Researcher: The target is an integrase catalytic domain-containing protein from Pseudomonadota.

Target sequence: MPNKIEQLWVADITYLPTQQGESYVSLVTDAYSRKIVGYYVDDNMKTQSVKRAFTSALKKRKNKEKLVHHSDRGSQYCSKEYQDIHKNHGISCSMTDGYDCYQNALAERIDGILKTELLLRKPRDLGEARVMVAESVEIYNQLRPHTALKYKTPDEVHRAF

Starting minibinder: NEEMRELVEELLEIVVSEEIRRYIEELKRKSGSYSVSEFVEALREIIKMIFESGEFTESKWRRMYRIMRLLLRLARERDEREERRR

Here is the predicted structure of the unmutated complex.
Amino acid sequence: MPNKIEQLWVADITYLPTQQGESYVSLVTDAYSRKIVGYYVDDNMKTQSVKRAFTSALKKRKNKEKLVHHSDRGSQYCSKEYQDIHKNHGISCSMTDGYDCYQNALAERIDGILKTELLLRKPRDLGEARVMVAESVEIYNQLRPHTALKYKTPDEVHRAF
Amino acid sequence: NEEMRELVEELLEIVVSEEIRRYIEELKRKSGSYSVSEFVEALREIIKMIFESGEFTESKWRRMYRIMRLLLRLARERDEREERRR
Repeated sequence: MPNKIEQLWVADITYLPTQQGESYVSLVTDAYSRKIVGYYVDDNMKTQSVKRAFTSALKKRKNKEKLVHHSDRGSQYCSKEYQDIHKNHGISCSMTDGYDCYQNALAERIDGILKTELLLRKPRDLGEARVMVAESVEIYNQLRPHTALKYKTPDEVHRAF
Repeated sequence: NEEMRELVEELLEIVVSEEIRRYIEELKRKSGSYSVSEFVEALREIIKMIFESGEFTESKWRRMYRIMRLLLRLARERDEREERRR
């Protein structure tokens, strides 16, 4: 269990269907603060989509201490291109194994909040999906209190560092 | 202002707890004397109280989403004004 921000990031991809086709949301979440630190919305689940979510999180990174990035064993996360980014930043990779129940539950919880509380209507297309996700992430990070954070928001916890 | 008043009215439409409703009515009465910053912080606390109370139902999520969008806009406007003063 992390005891401060930027010790463990959980990566996840979730579906967001649109009226004109599917879209996918790549998310990177800080396991301590529950802040969505990086995201990207695209019409595919290719390596470039998950890479863009991850690099957006790296731009906002506050410290260079040891960081673990956790994901499932999806082909996107296993690519050399993606793993090279981790090596270049000194970030360890962890993938789903018998000891990652917490990380899986966290990803499911955040997906659930986004989809049941914030993304309440089906976007028309990818462009609208991008706008809706951007707004929902801001609301989630800045205004949505969490029982697990003693009713603080992710931003309140993340900013304390 | 009118946005602040509208936010308060929307909150009153979703809150059942009389304790939380009294806090919202107090905010409504004092809103003319509050700065935008004070109003934003009071609303953030009310949102936390609503979540802590556990009284939400699925039918109220669309209205809560709208409330949080408006609050986010007010918070951005506050931050932009503060940045210009630097």

Modeller: All structures and outcomes here are computed predictions, with no experiment to confirm them.

Researcher: What does F to L at binder position 51 do?

Modeller: It is predicted to destabilize the complex severely. F51, in helix 3, rests against the target's R144 and P145, whereas with leucine no reliable binding arrangement emerges. The smaller side chain probably cannot cover that surface as an aromatic ring does.

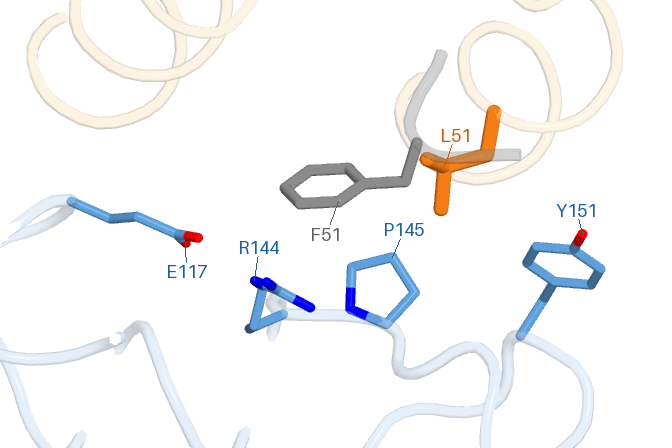
F to L at position 51, with the old side chain gray, the new one orange, and target residues E117, R144, P145 and Y151 blue. These views use one predicted model apiece and draw its polar contacts as dashes; the text follows the consensus of the predictions, so the two can differ.

Researcher: What about R to Q at position 62 with L to F at position 72?

Modeller: That design comes out far behind in the prediction. Both sit in helix 4. Position 62 keeps touching target L120, and F72 adds target I139 and Q142 to leucine's contact with E138. However, binder Y65 loses its hydrogen bond to target E135. Neither substitution can be blamed alone.

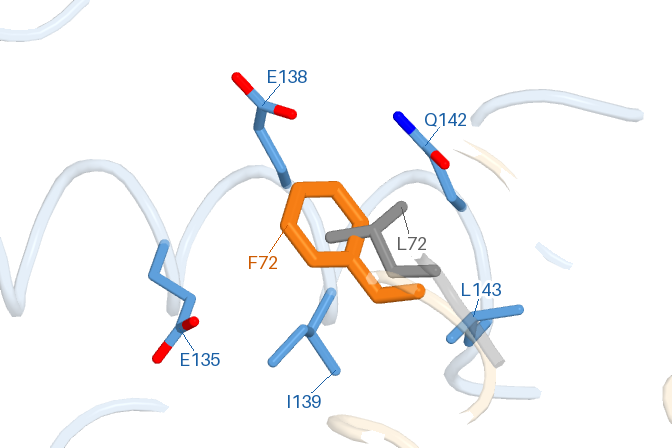
L to F at position 72, with target E138, I139 and Q142.

Researcher: And K to M at position 48?

Modeller: It is expected to reduce affinity sharply. K48, in helix 3, lies against target P145 and forms a salt bridge with E156. Neutral methionine meets target Y151 instead, and the binder shifts, separating its E52, W61 and Y65 from target Y151, E117 and E135, respectively. The missing positive charge may be responsible.

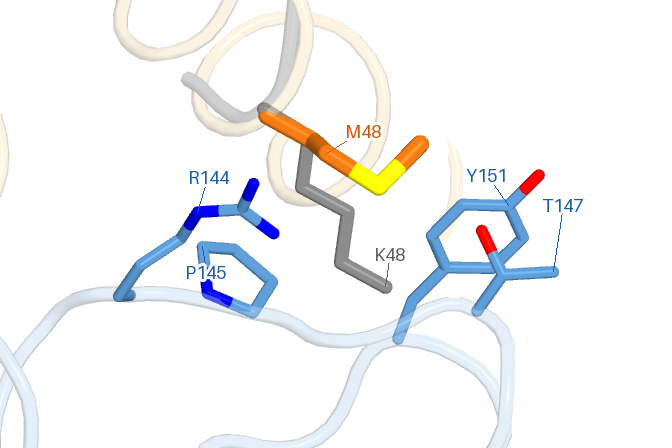
K to M at position 48 near target P145 and Y151, with the old binder overlaid on the new pose.

Researcher: How does I to W at position 47 fare?

Modeller: It underperforms badly in silico. I47, in helix 3, sits against target P145, and the tryptophan design cannot be placed with confidence. There may be too little room for the large indole ring.

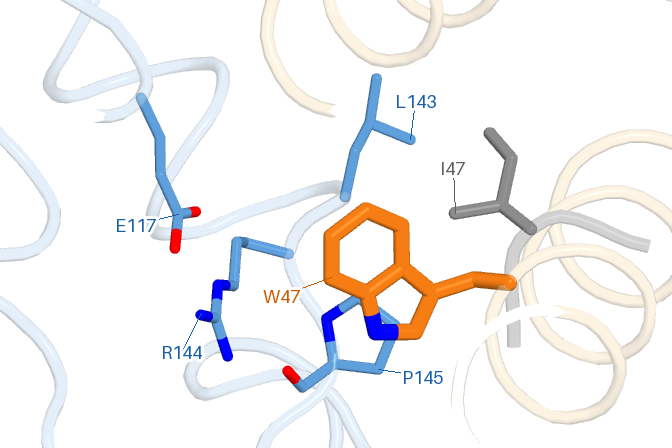
I to W at position 47, overlaid on the earlier pose near target L143 and P145.

Researcher: Suppose R to P at position 44 accompanies L to I at position 72?

Modeller: The pair is predicted to diminish binding greatly. In the incumbent, R44 in helix 3 hydrogen-bonds to the target's Q142 backbone and pairs with its E156, while L72 touches target E138. The new design has no dependable pose. Proline could disrupt the helix as well as remove the charge, though its effect is not isolated.

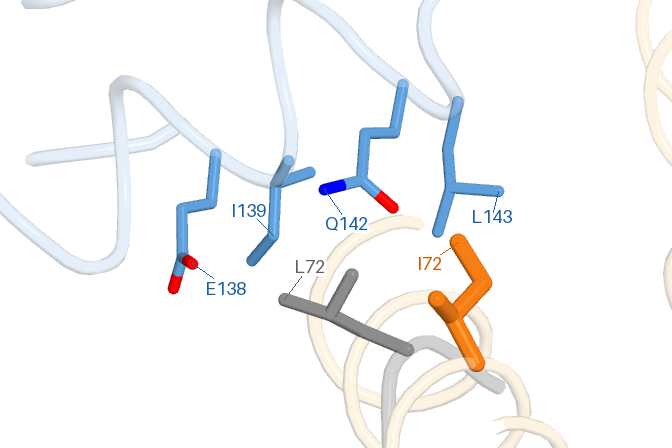
L to I at position 72, overlaid on the earlier pose near target E138 and I139.

Researcher: What happens with R to Q at position 63?

Modeller: Predicted binding is essentially unchanged. Neither side chain at this helix 4 position keeps contact with the target, which probably explains the tolerance. The starting design remains the incumbent.

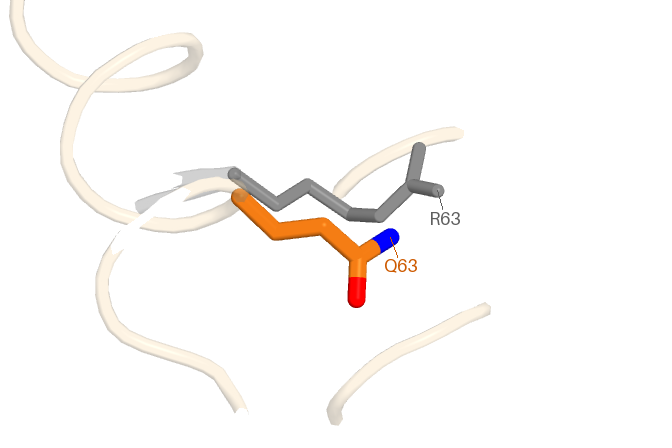
R to Q at position 63, with no target residue near enough to draw.

Researcher: And F to Y at position 51?

Modeller: This is expected to enhance affinity, and the design becomes the incumbent. Tyrosine keeps the packing against target R144 and P145 and adds a hydrogen bond to target E117. Binder L72 also gains contact with target I139. Set beside the leucine result, this suggests that the ring supplies the fit and the hydroxyl exploits a nearby polar partner.

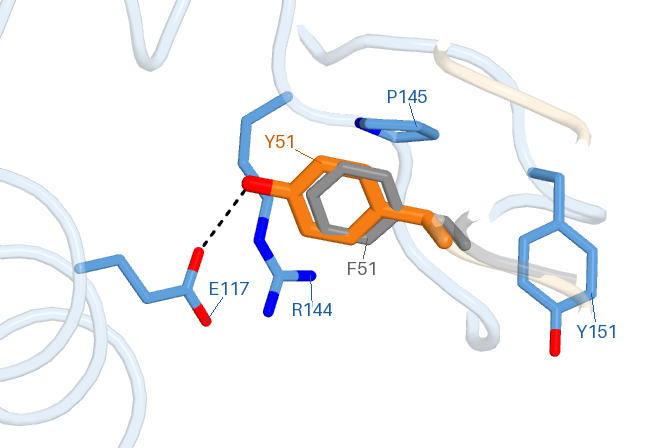
F to Y at position 51, with target E117, R144 and P145.

Researcher: On that background, what does K to G at position 48 do?

Modeller: The design falls far behind in the prediction. Glycine has no side chain to replace lysine's contacts with target P145 and E156, and no convincing complex forms. Its flexibility may also weaken helix 3.

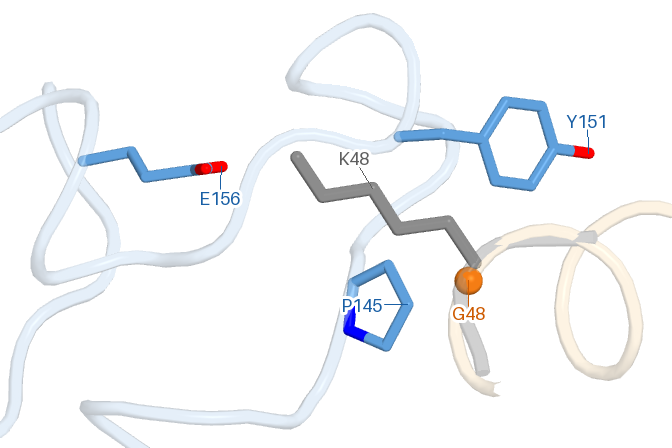
K to G at position 48, overlaid on the earlier pose near target P145 and E156.

Researcher: How about K to R at position 48 with W to I at position 61?

Modeller: This design outperforms the incumbent in silico, so both substitutions carry forward. R48 trades lysine's contacts with target P145 and E156 for packing against Y151. In helix 4, I61 keeps tryptophan's contact with target E117 but not L120. The binder shifts: its R44 moves from target L143 to T153 and E156, and its I47 reaches L143. Binder Y65 loses its hydrogen bond to target E135, and binder M68 leaves target I139. The new seating may suit the surface better, but neither substitution earns sole credit.

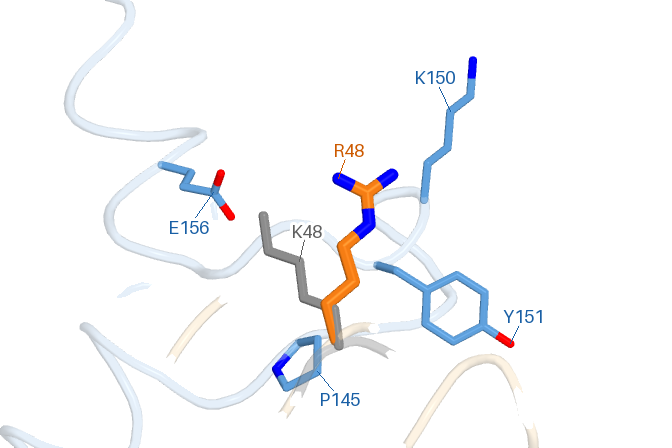
K to R at position 48, with target P145, Y151 and E156.

Researcher: What follows from Y to R at position 65 with L to I at position 72?

Modeller: Together they are predicted to destabilize the complex. Y65, in helix 4, lies against target E117, L118 and I139. R65 touches target L118, L120 and I139, forms a salt bridge with E135, and hydrogen-bonds to S136 and the L118 backbone. Where L72 only grazes target I139 and L143, I72 packs against them and against E138 and Q142. The binder also moves, gaining some contacts while its R44 leaves target T153 and E156 and its I47 leaves L143. The richer local contacts do not explain the loss.

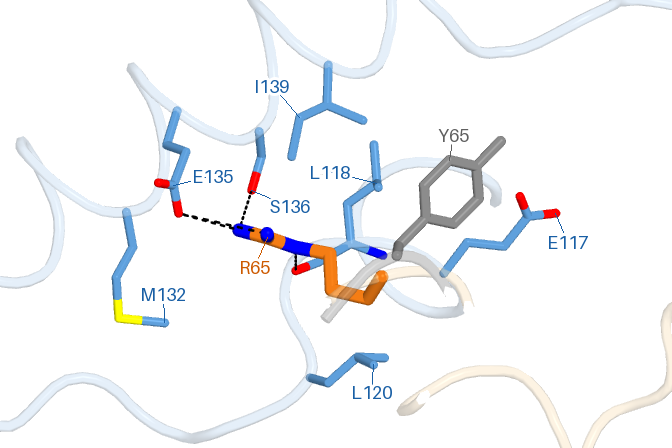
Y to R at position 65, with target L118, E135, S136 and I139.

Researcher: And E to M at position 52?

Modeller: It comes out about level in the prediction, so E52 stays. Both side chains rest on target Y151 from helix 3, suggesting that this contact does not need a charge.

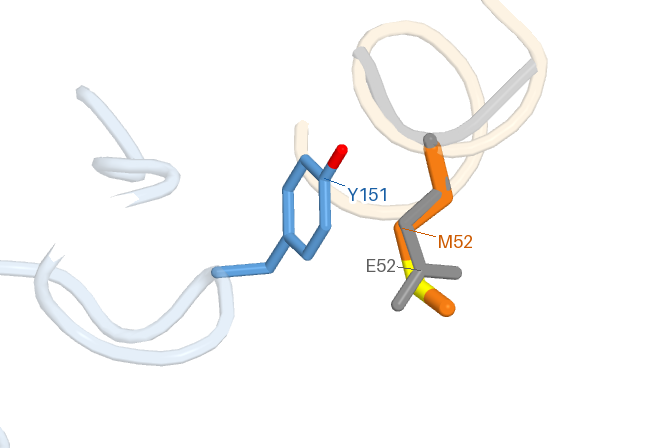
E to M at position 52, with target Y151.

Researcher: What about Y to M at position 23 with R to L at position 62?

Modeller: Expected affinity hardly moves, and neither is kept. Position 23, in helix 2, has no lasting target contact either way. R62 hydrogen-bonds to the target's T116 backbone and lies along T116, E117 and L120, whereas leucine only brushes L120. Binder R44 and I47 lose contacts too. New packing may compensate, as binder I61 and Y65 reach target L120 and binder M68 reaches target I139.

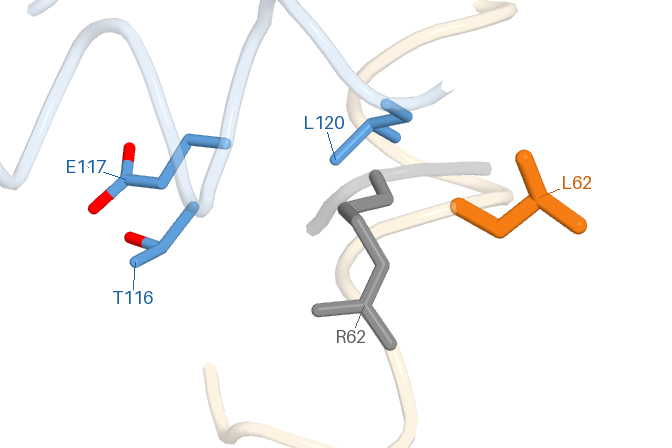
R to L at position 62, with target T116, E117 and L120.

Researcher: How does R to S at position 44 compare?

Modeller: It is predicted to diminish binding substantially. R44 extends to target T153 and E156, while serine just skims Q142 and L143. Binder R69 also loses contact with target I139. Reach, and perhaps positive charge near that glutamate, seems important here.

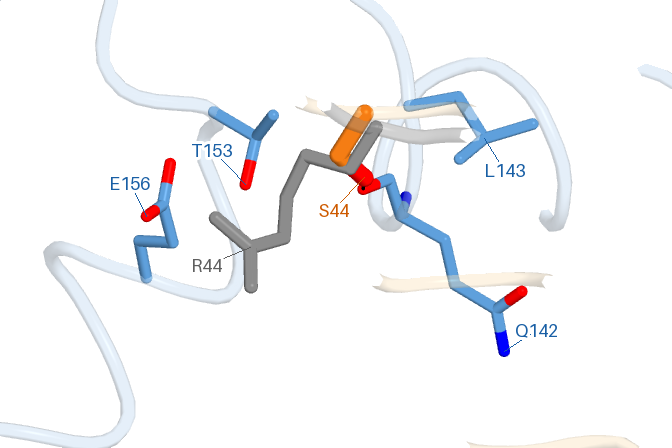
R to S at position 44, with target Q142, L143, T153 and E156.

Researcher: And R to V at position 48?

Modeller: Valine underperforms by a wide margin in silico. It touches target P145 in place of arginine's partner, Y151. With methionine and glycine, this points to a preference for a long, positive side chain, although R48 suggests that a direct salt bridge to target E156 is dispensable.

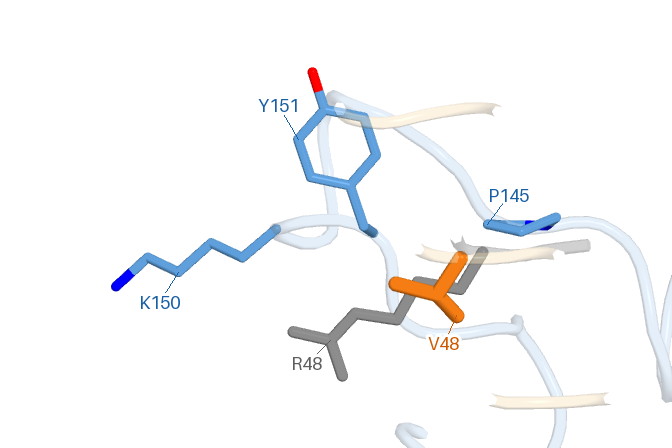
R to V at position 48, with target P145, K150 and Y151.

Researcher: What do V to I at position 40 and R to Q at position 69 do together?

Modeller: They are expected to reduce affinity. Position 40, in helix 3, only grazes target Q142 and L143 in either form. In helix 4, R69 forms a salt bridge with target E135, hydrogen-bonds to the L118 backbone and touches I139. Q69 keeps I139, but exchanges the salt bridge for a hydrogen bond and packing, and loses the backbone bond. Binder R62 also leaves target E117. Weaker polar anchoring is a plausible cause, though the substitutions are not separated.

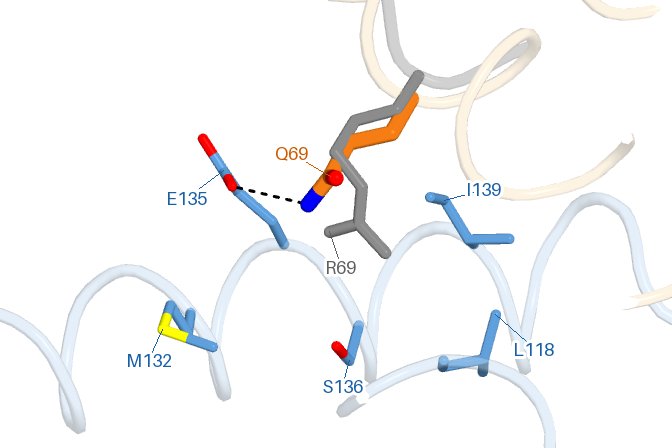
R to Q at position 69, with target L118, E135 and I139.

Researcher: Which design is best overall?

Modeller: The one carrying F to Y at position 51, K to R at position 48 and W to I at position 61. It comes out far ahead of the start in the prediction, with a confidently modelled interface.

Its sequence: NEEMRELVEELLEIVVSEEIRRYIEELKRKSGSYSVSEFVEALREIIRMIYESGEFTESKIRRMYRIMRLLLRLARERDEREERRR

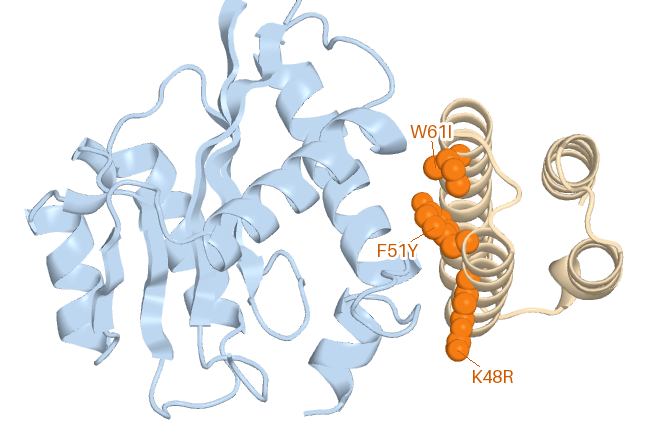
The final complex, with the target pale blue, the binder pale orange, and side chains that differ from the start as orange spheres.

Researcher: So what does this target want from a binder?

Modeller: The predictions favor an interface carried by helices 3 and 4. On helix 3, they favor tyrosine at 51, covering target R144, P145 and Y151 and hydrogen-bonding to E117 and R144. They prefer long, positive side chains at 44 and 48, facing target E156 and Y151, and a moderately sized hydrophobic one at 47, against target L143 and P145.

On helix 4, the evidence at contact positions comes from paired substitutions and is less certain. It supports I61 against target E117, Y65 over target L118 and I139, and R69 paired with target E135. Binder R76 pairs with target E138 but is never varied.

Binder positions 23, 52, 62 and 63 tolerate some change. The predictions argue against losing the ring at 51, putting tryptophan at 47, or shortening or neutralizing 44 and 48. Extra local contacts alone do not guarantee better predicted binding.